Nanobody variants against an alphaproteobacterial thioredoxin

The target was a thioredoxin from Alphaproteobacteria, a member of a family known for thiol-disulfide exchange.

Target sequence: MKKIFIIIFTLISFNSFAVDKSTTFNNEIFEKAQLDGKIVVINSWNETCTTCKAQIKILNQAEKDFEDILFLSFEQEKHKTIAKQLGIDYWTTIVIYQNNKEVYRSIGQMNKDKIYSAIKSL

Starting nanobody sequence: QLQLVESGGGLVQAGGSMRLSCAASGSISNYIMGWHRQAPGKQRELVAAIWKRGTLYDDSVKGRFTISRDNTKNTVYLQMNSLKVEDTAVYYCARDDFSGSIVKSYWGQGTQVTVSS

Folding the sequences together gives this model.
């Protein structure tokens, strides 16, 4: 039981300690990003998926590298309504939206360079 | 039915080394294979993955652990060096299948690694 959380604040940056992975997608955030013309990267995952966890590590780095891009994620088995809304049938799906349009979709992609190229080509 | 059997775990002193094996009853060459671990009271986490074109490691093990495979023996390995007490966990081997319209992960039973100070 290691729920006691060490709060060490120098320059407080709330890192991802709270859960191993969380769902950050919601319709309000997504719709506002679309209205604002932001590029949105969305991934679907499940806790028991090697490919999913590998993708999360890649996308966490991409989030640091591409500051103007909104990254959202969801646990598919717990959020089937989100999956249906986005037309996502598989865990490990990455979709990218630009200008209210889906411009990229992949399933099972683990190649960092291909993921980065998809983002950069936008 | 794919079977994955981990072996090689046990007790080791901090700073030591250990090699885990995962024997698969079927092919591994065209699949994503992973080593995961679960420490007491914690969620299972990815340690390392290997596929046809590459490998990936968790930051906590980078430089200390090496994933490899022998496709002719359908076996995946995890070489663990410079072991720390915080590496204590049950280690699981996994294979991800993308067959049909579903993703299915196969898991081994796990092997205990205990690192003593």
């Amino acid at each position: 039981m290691k729920k006691i959380f060490i709060i060490i604040f120098t320059l407080i940056s709330f890192n991802s300690f709270a859960v191993d992975k969380s769902t950050t997608f919601n319709n309000e955030i997504f719709e506002k990003a679309q209205l604002d013309g932001k590029i949105v990267v969305i991934n679907s995952w499940n806790e028991t998926c090697t490919t999913c966890k590998a993708q999360i590590k890649i996308l966490n780095q991409a989030e640091k590298d591409f500051e103007d891009i909104l990254f959202l994620s969801f646990e598919q088995e717990k959020h089937k309504t989100i999956a249906k809304q986005l037309g996502i049938d598989y865990w490990t799906t990455i979709v990218i939206y630009q200008n209210n349009k889906e411009v990229y979709r992949s399933i099972g992609q683990m190649n960092k360079d291909k993921i980065y190229s998809a983002i950069k080509s936008l | 039915q794919l079977q994955l059997v981990e072996s090689g775990g046990g007790l080791v002193q901090a700073g030591g080394s250990m090699r885990l094996s995962c024997a698969a009853s079927g092919s591994i060459s065209n699949y994503i294979m992973g080593w995961h671990r679960q420490a007491p009271g914690k969620q299972r986490e990815l340690v390392a993955a290997i596929w046809k074109r590459g490998t990936l490691y968790d930051d906590s093990v980078k430089g200390r652990f090496t994933i490899s495979r022998d496709n002719t023996k359908n076996t995946v390995y995890l070489q663990m060096n410079s072991l720390k007490v915080e590496d204590t966990a049950v280690y699981y081997c996994a294979r991800d299948d993308f067959s049909g319209s579903i993703v299915k992960s196969y898991w081994g039973q796990g092997t205990q690694v205990t690192v003593s100070s």

The site on the target comprised a helical stretch from Thr50 to Ile58, the strand residue Thr92, and loops bearing Thr48, Cys49, Tyr90, Trp91, Gly108 and Met110. Numbering is sequential along each chain and follows no antibody scheme. All structures and binding effects here were computed, not measured. Each step mutated the parent, meaning the best design up to that point.

1. A49N enlarged a CDR2 alanine that only grazed the target's Thr50 and Met110. The mutation was predicted to impair binding, and the parent was kept. No reliable pose emerged, so a lack of room for the amide could only be inferred.

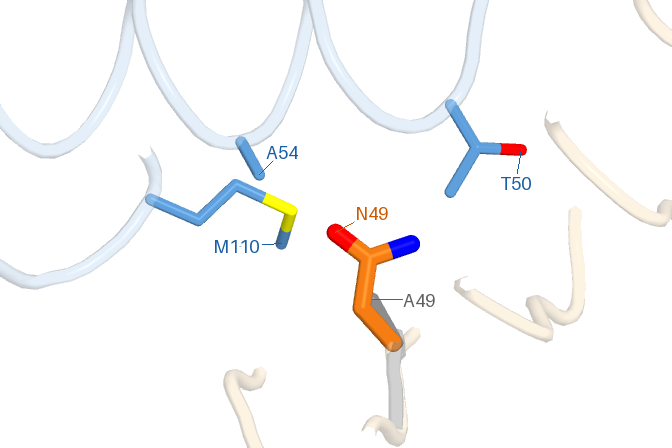
A49N laid onto the parent's pose, with the old side chain gray, the new one orange, and target Thr50, Ala54 and Met110 blue. Here and below, any dashes link polar atoms that lie close in one sampled model; the discussion ignores those that don't recur across predictions.

2. D96H replaced a CDR3 aspartate that rested against target Thr50 and hydrogen-bonded to the backbone of Thr50 and Thr51 and to the Thr51 side chain. In the model, this form performed far worse than the parent and could not be placed with confidence. A carboxylate suits the exposed backbone amides at the start of a helix, and histidine probably could not reproduce that arrangement.

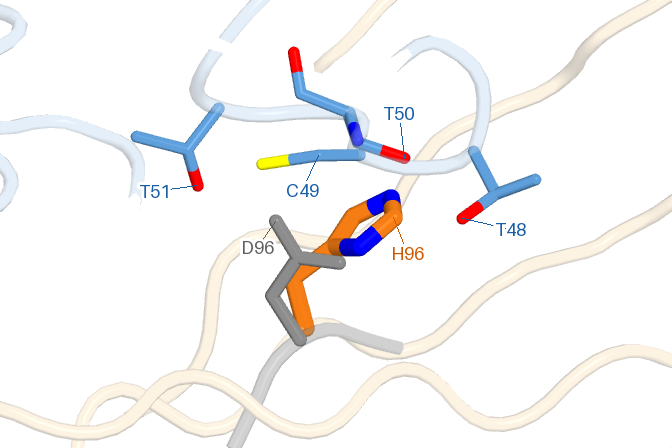
D96H on the parent's pose, beside target Thr48, Cys49, Thr50 and Thr51.

3. L56R put a charge in CDR2, where leucine had packed against target Ala54 and Ile58. The computed verdict was strongly destabilizing for binding, so leucine stayed. The variant had no dependable pose, but arginine seemed a poor match for a nonpolar patch beside the target's positively charged Lys57.

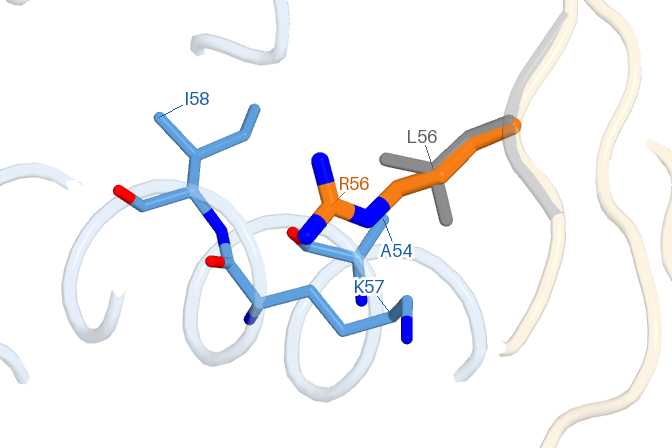
L56R on the parent's pose, near target Ala54, Lys57 and Ile58.

4. L56F exchanged the same leucine, on target Ala54 and Ile58, for an aromatic residue. Predicted binding was essentially unaltered, and the parent stood. Phenylalanine kept both contacts and added target Lys57. Elsewhere, binder Trp51 reached target Asn111, while binder Trp107 lost its packing on target Thr48. The patch apparently accepted either hydrophobic side chain.

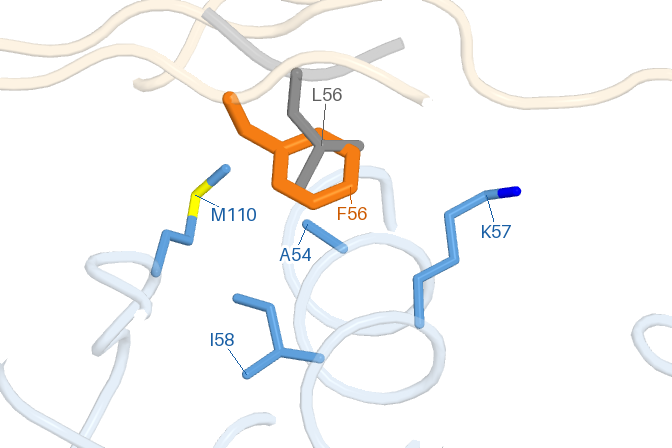
L56F with target Ala54, Lys57, Ile58 and Met110.

5. S101Q lengthened a CDR3 serine that scarcely reached target Tyr90. With glutamine in place, the target was predicted to be better engaged, and this variant became the parent. Gln101 lay against Tyr90 and hydrogen-bonded to it, suggesting that the longer side chain bridged a gap that serine had left open.

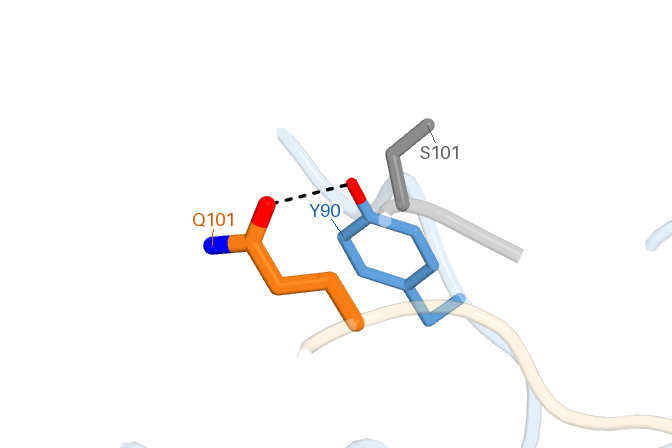
S101Q beside target Tyr90.

6. V103I added one carbon to a CDR3 valine resting on target Trp91. The mutation hardly moved predicted binding and was not retained. Isoleucine kept that contact and also touched target Thr92, but valine probably supplied most of the useful packing already.

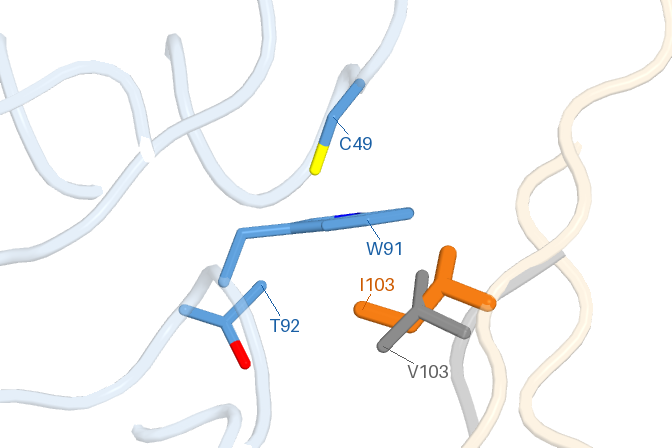
V103I with target Cys49, Trp91 and Thr92.

7. Q101L removed the binder's amide that hydrogen-bonded to and packed against target Tyr90. The leucine form was modelled on a par with the parent, so glutamine remained. Leucine still covered Tyr90, without the hydrogen bond, and binder Asp96 gained contact with target Cys49. Taken with step 5, this suggested that reaching the tyrosine mattered more than bonding to it.

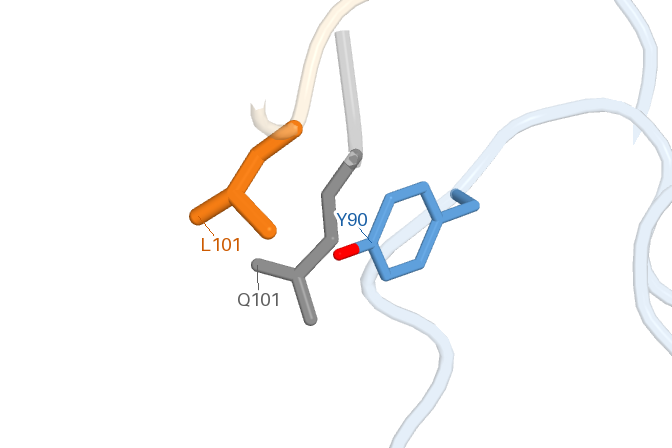
Q101L beside target Tyr90, with the parent laid onto the variant's pose.

8. A94L enlarged an alanine at the base of CDR3 that lightly brushed target Thr50. The change was computed to be severely destabilizing for binding and was dropped. No trustworthy pose was found, though leucine may have crowded the space that Thr50 occupied.

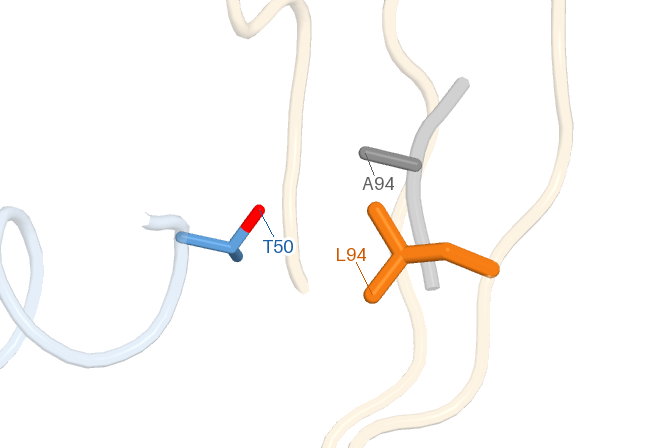
A94L beside target Thr50.

9. R53Q neutralized a CDR2 arginine that had no persistent contact with the target. The model returned improved binding, and the mutation was carried forward. Glutamine made no steady contact either, so the contacts did not explain the gain. An effect on long-range electrostatics or loop conformation was possible.

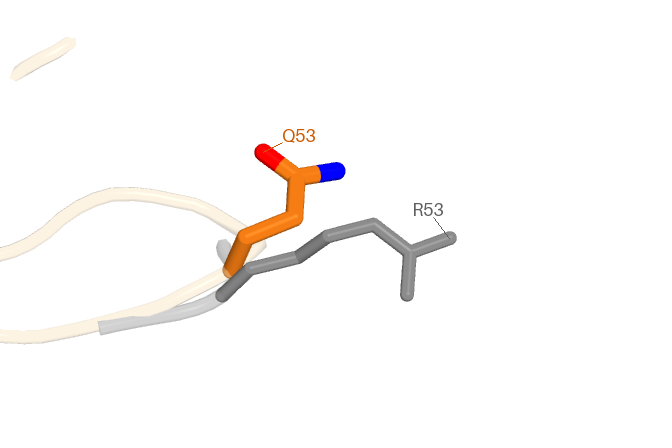
R53Q, with no target residue close enough to be drawn.

10. I32T placed a smaller, polar residue in CDR1, where isoleucine had leaned on target Thr51 and Met110. With threonine there, predicted engagement was better than the parent's, and the variant took its place. Thr32 packed against target Thr50 and Met110, and binder Trp107 gained a hydrogen bond to the backbone of target Thr48. Threonine made no hydrogen bond to the target itself, so its smaller size may have let the surfaces settle together.

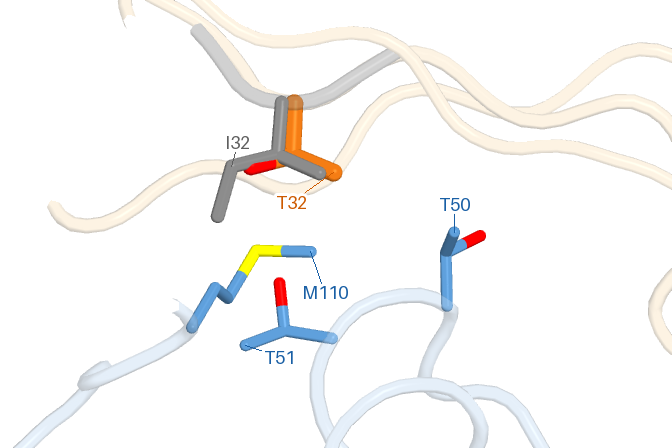
I32T with target Thr50, Thr51 and Met110.

11. W51Q replaced a CDR2 tryptophan lying against target Met110. It left predicted binding about where it was, and tryptophan was kept. Glutamine preserved the packing and hydrogen-bonded to the backbone of target Gly108 and Met110. Binder Thr32 traded target Met110 for Thr51, binder Ala49 met Met110, and binder Gln53 formed a backbone hydrogen bond with target Asn111. However, binder Arg44 lost its backbone hydrogen bond with target Lys53, and binder Gln101 its packing on Tyr90. Gains and losses plausibly cancelled.

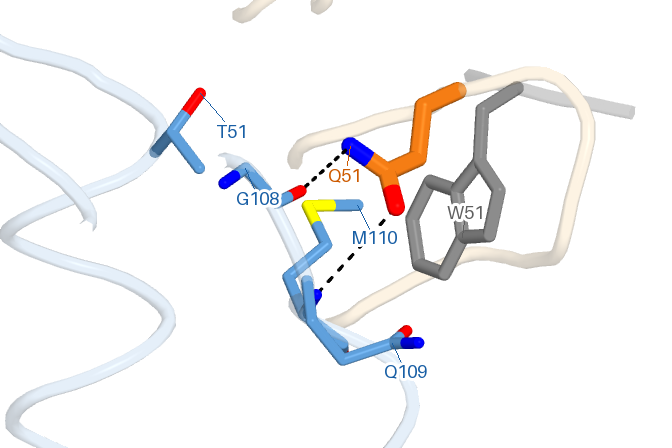
W51Q with target Thr51, Gly108, Gln109 and Met110.

12. A49N was made again in the current parent, whose alanine still only skimmed target Thr50 and Met110. This form was predicted to perform far worse and was discarded. Asparagine hydrogen-bonded to Thr50 and packed against Met110, and binder Ala94 gained contact with Thr50. Meanwhile, binder Thr32 came off Thr50, and the bond between binder Arg44 and target Lys53 disappeared. As in step 1, extra bulk probably disturbed the fit, at a cost the new hydrogen bond did not repay.

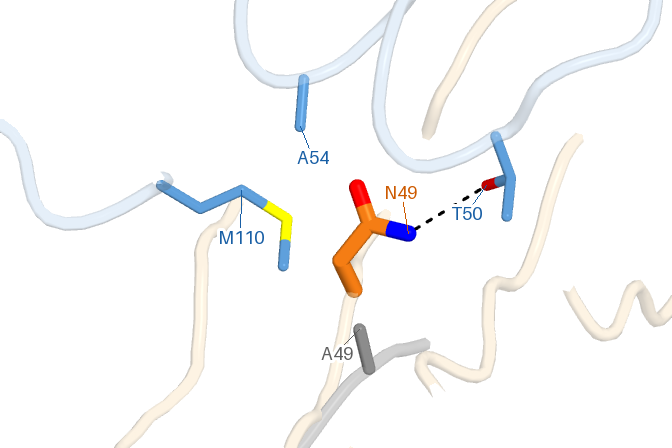
A49N with target Thr50, Ala54 and Met110.

13. D96Y substituted an aromatic ring for the binder aspartate, which now packed against target Cys49 and Thr50 while keeping its hydrogen bonds to Thr50 and Thr51. The predicted effect on binding was heavily destabilizing, and the parent stood. The pose was uncertain, but tyrosine presumably both lost the bonding network and crowded the start of the helix.

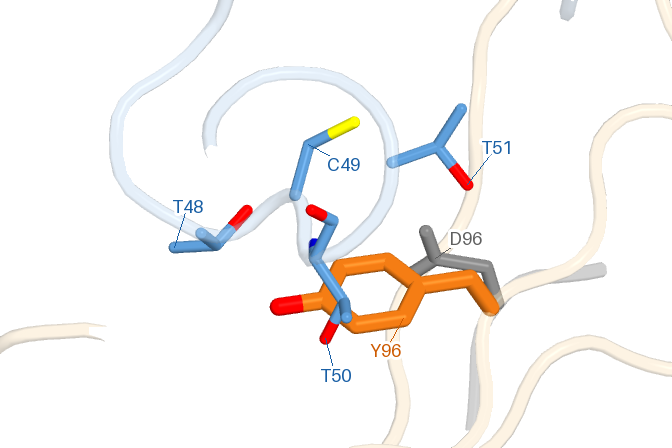
D96Y on the parent's pose, beside target Thr48, Cys49, Thr50 and Thr51.

14. D96T put a compact, hydroxyl-bearing residue in place of that aspartate, against target Cys49, Thr50 and Thr51. Modelled binding was greatly impaired, with no convincing pose, and aspartate stayed. Since threonine failed along with histidine and tyrosine, bulk alone was an unlikely explanation. The carboxylate's charge and geometry seemed to be what counted.

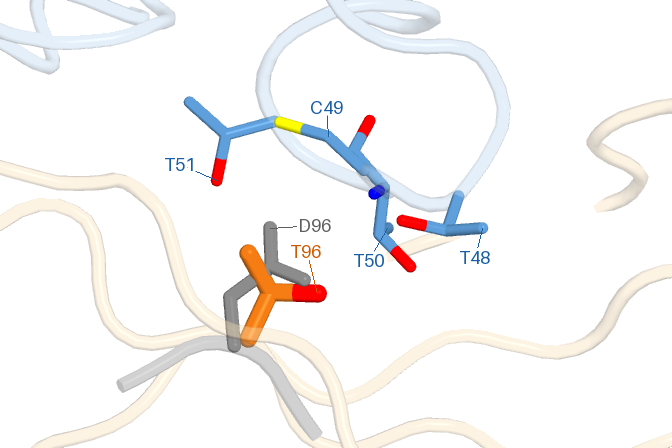
D96T on the parent's pose, beside target Thr48, Cys49, Thr50 and Thr51.

15. G34H introduced a side chain at a CDR1 glycine that made only glancing contact with target Thr50. With histidine present, the target was expected to be engaged far less well, so glycine was kept. The complex could not be modelled reliably. Like the binder's Ala49 and Ala94, this glycine probably served by leaving room for Thr50.

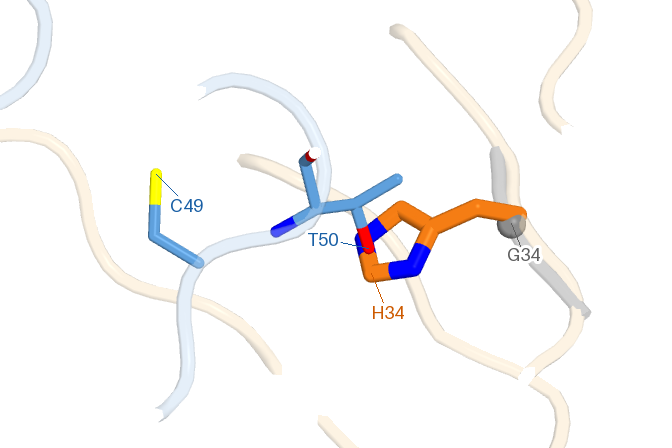
G34H on the parent's pose, near target Cys49 and Thr50.

16. F98Y added a hydroxyl to the CDR3 phenylalanine that sat against target Thr51 and Thr92. It made little difference to predicted binding and was not adopted. Tyrosine gave up that packing and merely brushed target Ile107, while binder Gln101 regained a hydrogen bond to target Tyr90, which may have compensated.

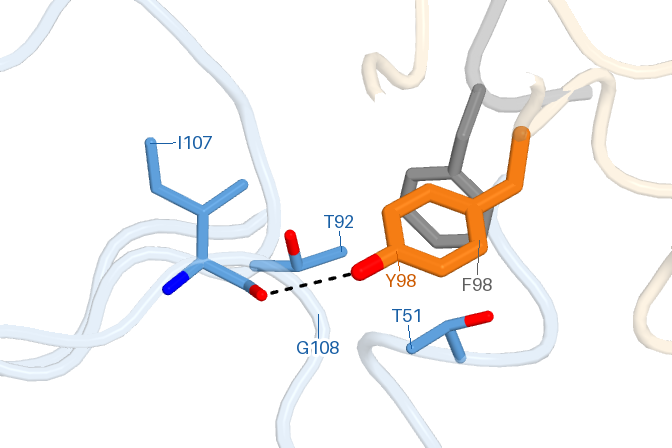
F98Y with target Thr51, Thr92, Ile107 and Gly108.

The best design carried I32T, R53Q and S101Q. It was predicted to bind far better than the starting nanobody, with moderate confidence in the modelled interface.

Final sequence: QLQLVESGGGLVQAGGSMRLSCAASGSISNYTMGWHRQAPGKQRELVAAIWKQGTLYDDSVKGRFTISRDNTKNTVYLQMNSLKVEDTAVYYCARDDFSGQIVKSYWGQGTQVTVSS

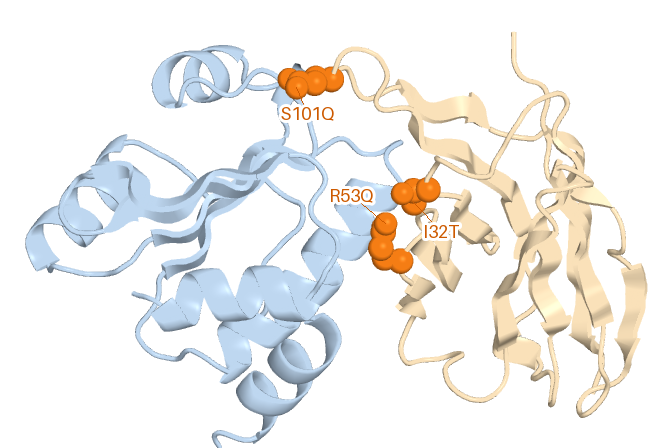
The final complex, with the target pale blue, the binder pale orange, and the side chains changed by I32T, R53Q and S101Q as orange spheres.

Above all, the predictions favored a binder fitted closely around target Thr50 and Thr51. That meant aspartate at binder position 96 to hydrogen-bond to the start of the helix, with small residues at 34, 49 and 94. They also favored leucine or phenylalanine at 56 against target Ala54 and Ile58, and glutamine or leucine at 101 to reach target Tyr90. Threonine was preferred to isoleucine at 32, and glutamine to arginine at 53, while positions 51, 98 and 103 each tolerated the one alternative tried.

Other modelled contacts went untested: binder His36 on target Thr50, binder Arg44 and Leu46 along the helix, binder Asp58 in a salt bridge with target Lys57, and binder Ser105 and Trp107 on target Thr48. The changes the predictions argued against were removing the carboxylate at 96, placing a positive charge at 56, and adding bulk around target Thr50, even when it brought a new hydrogen bond.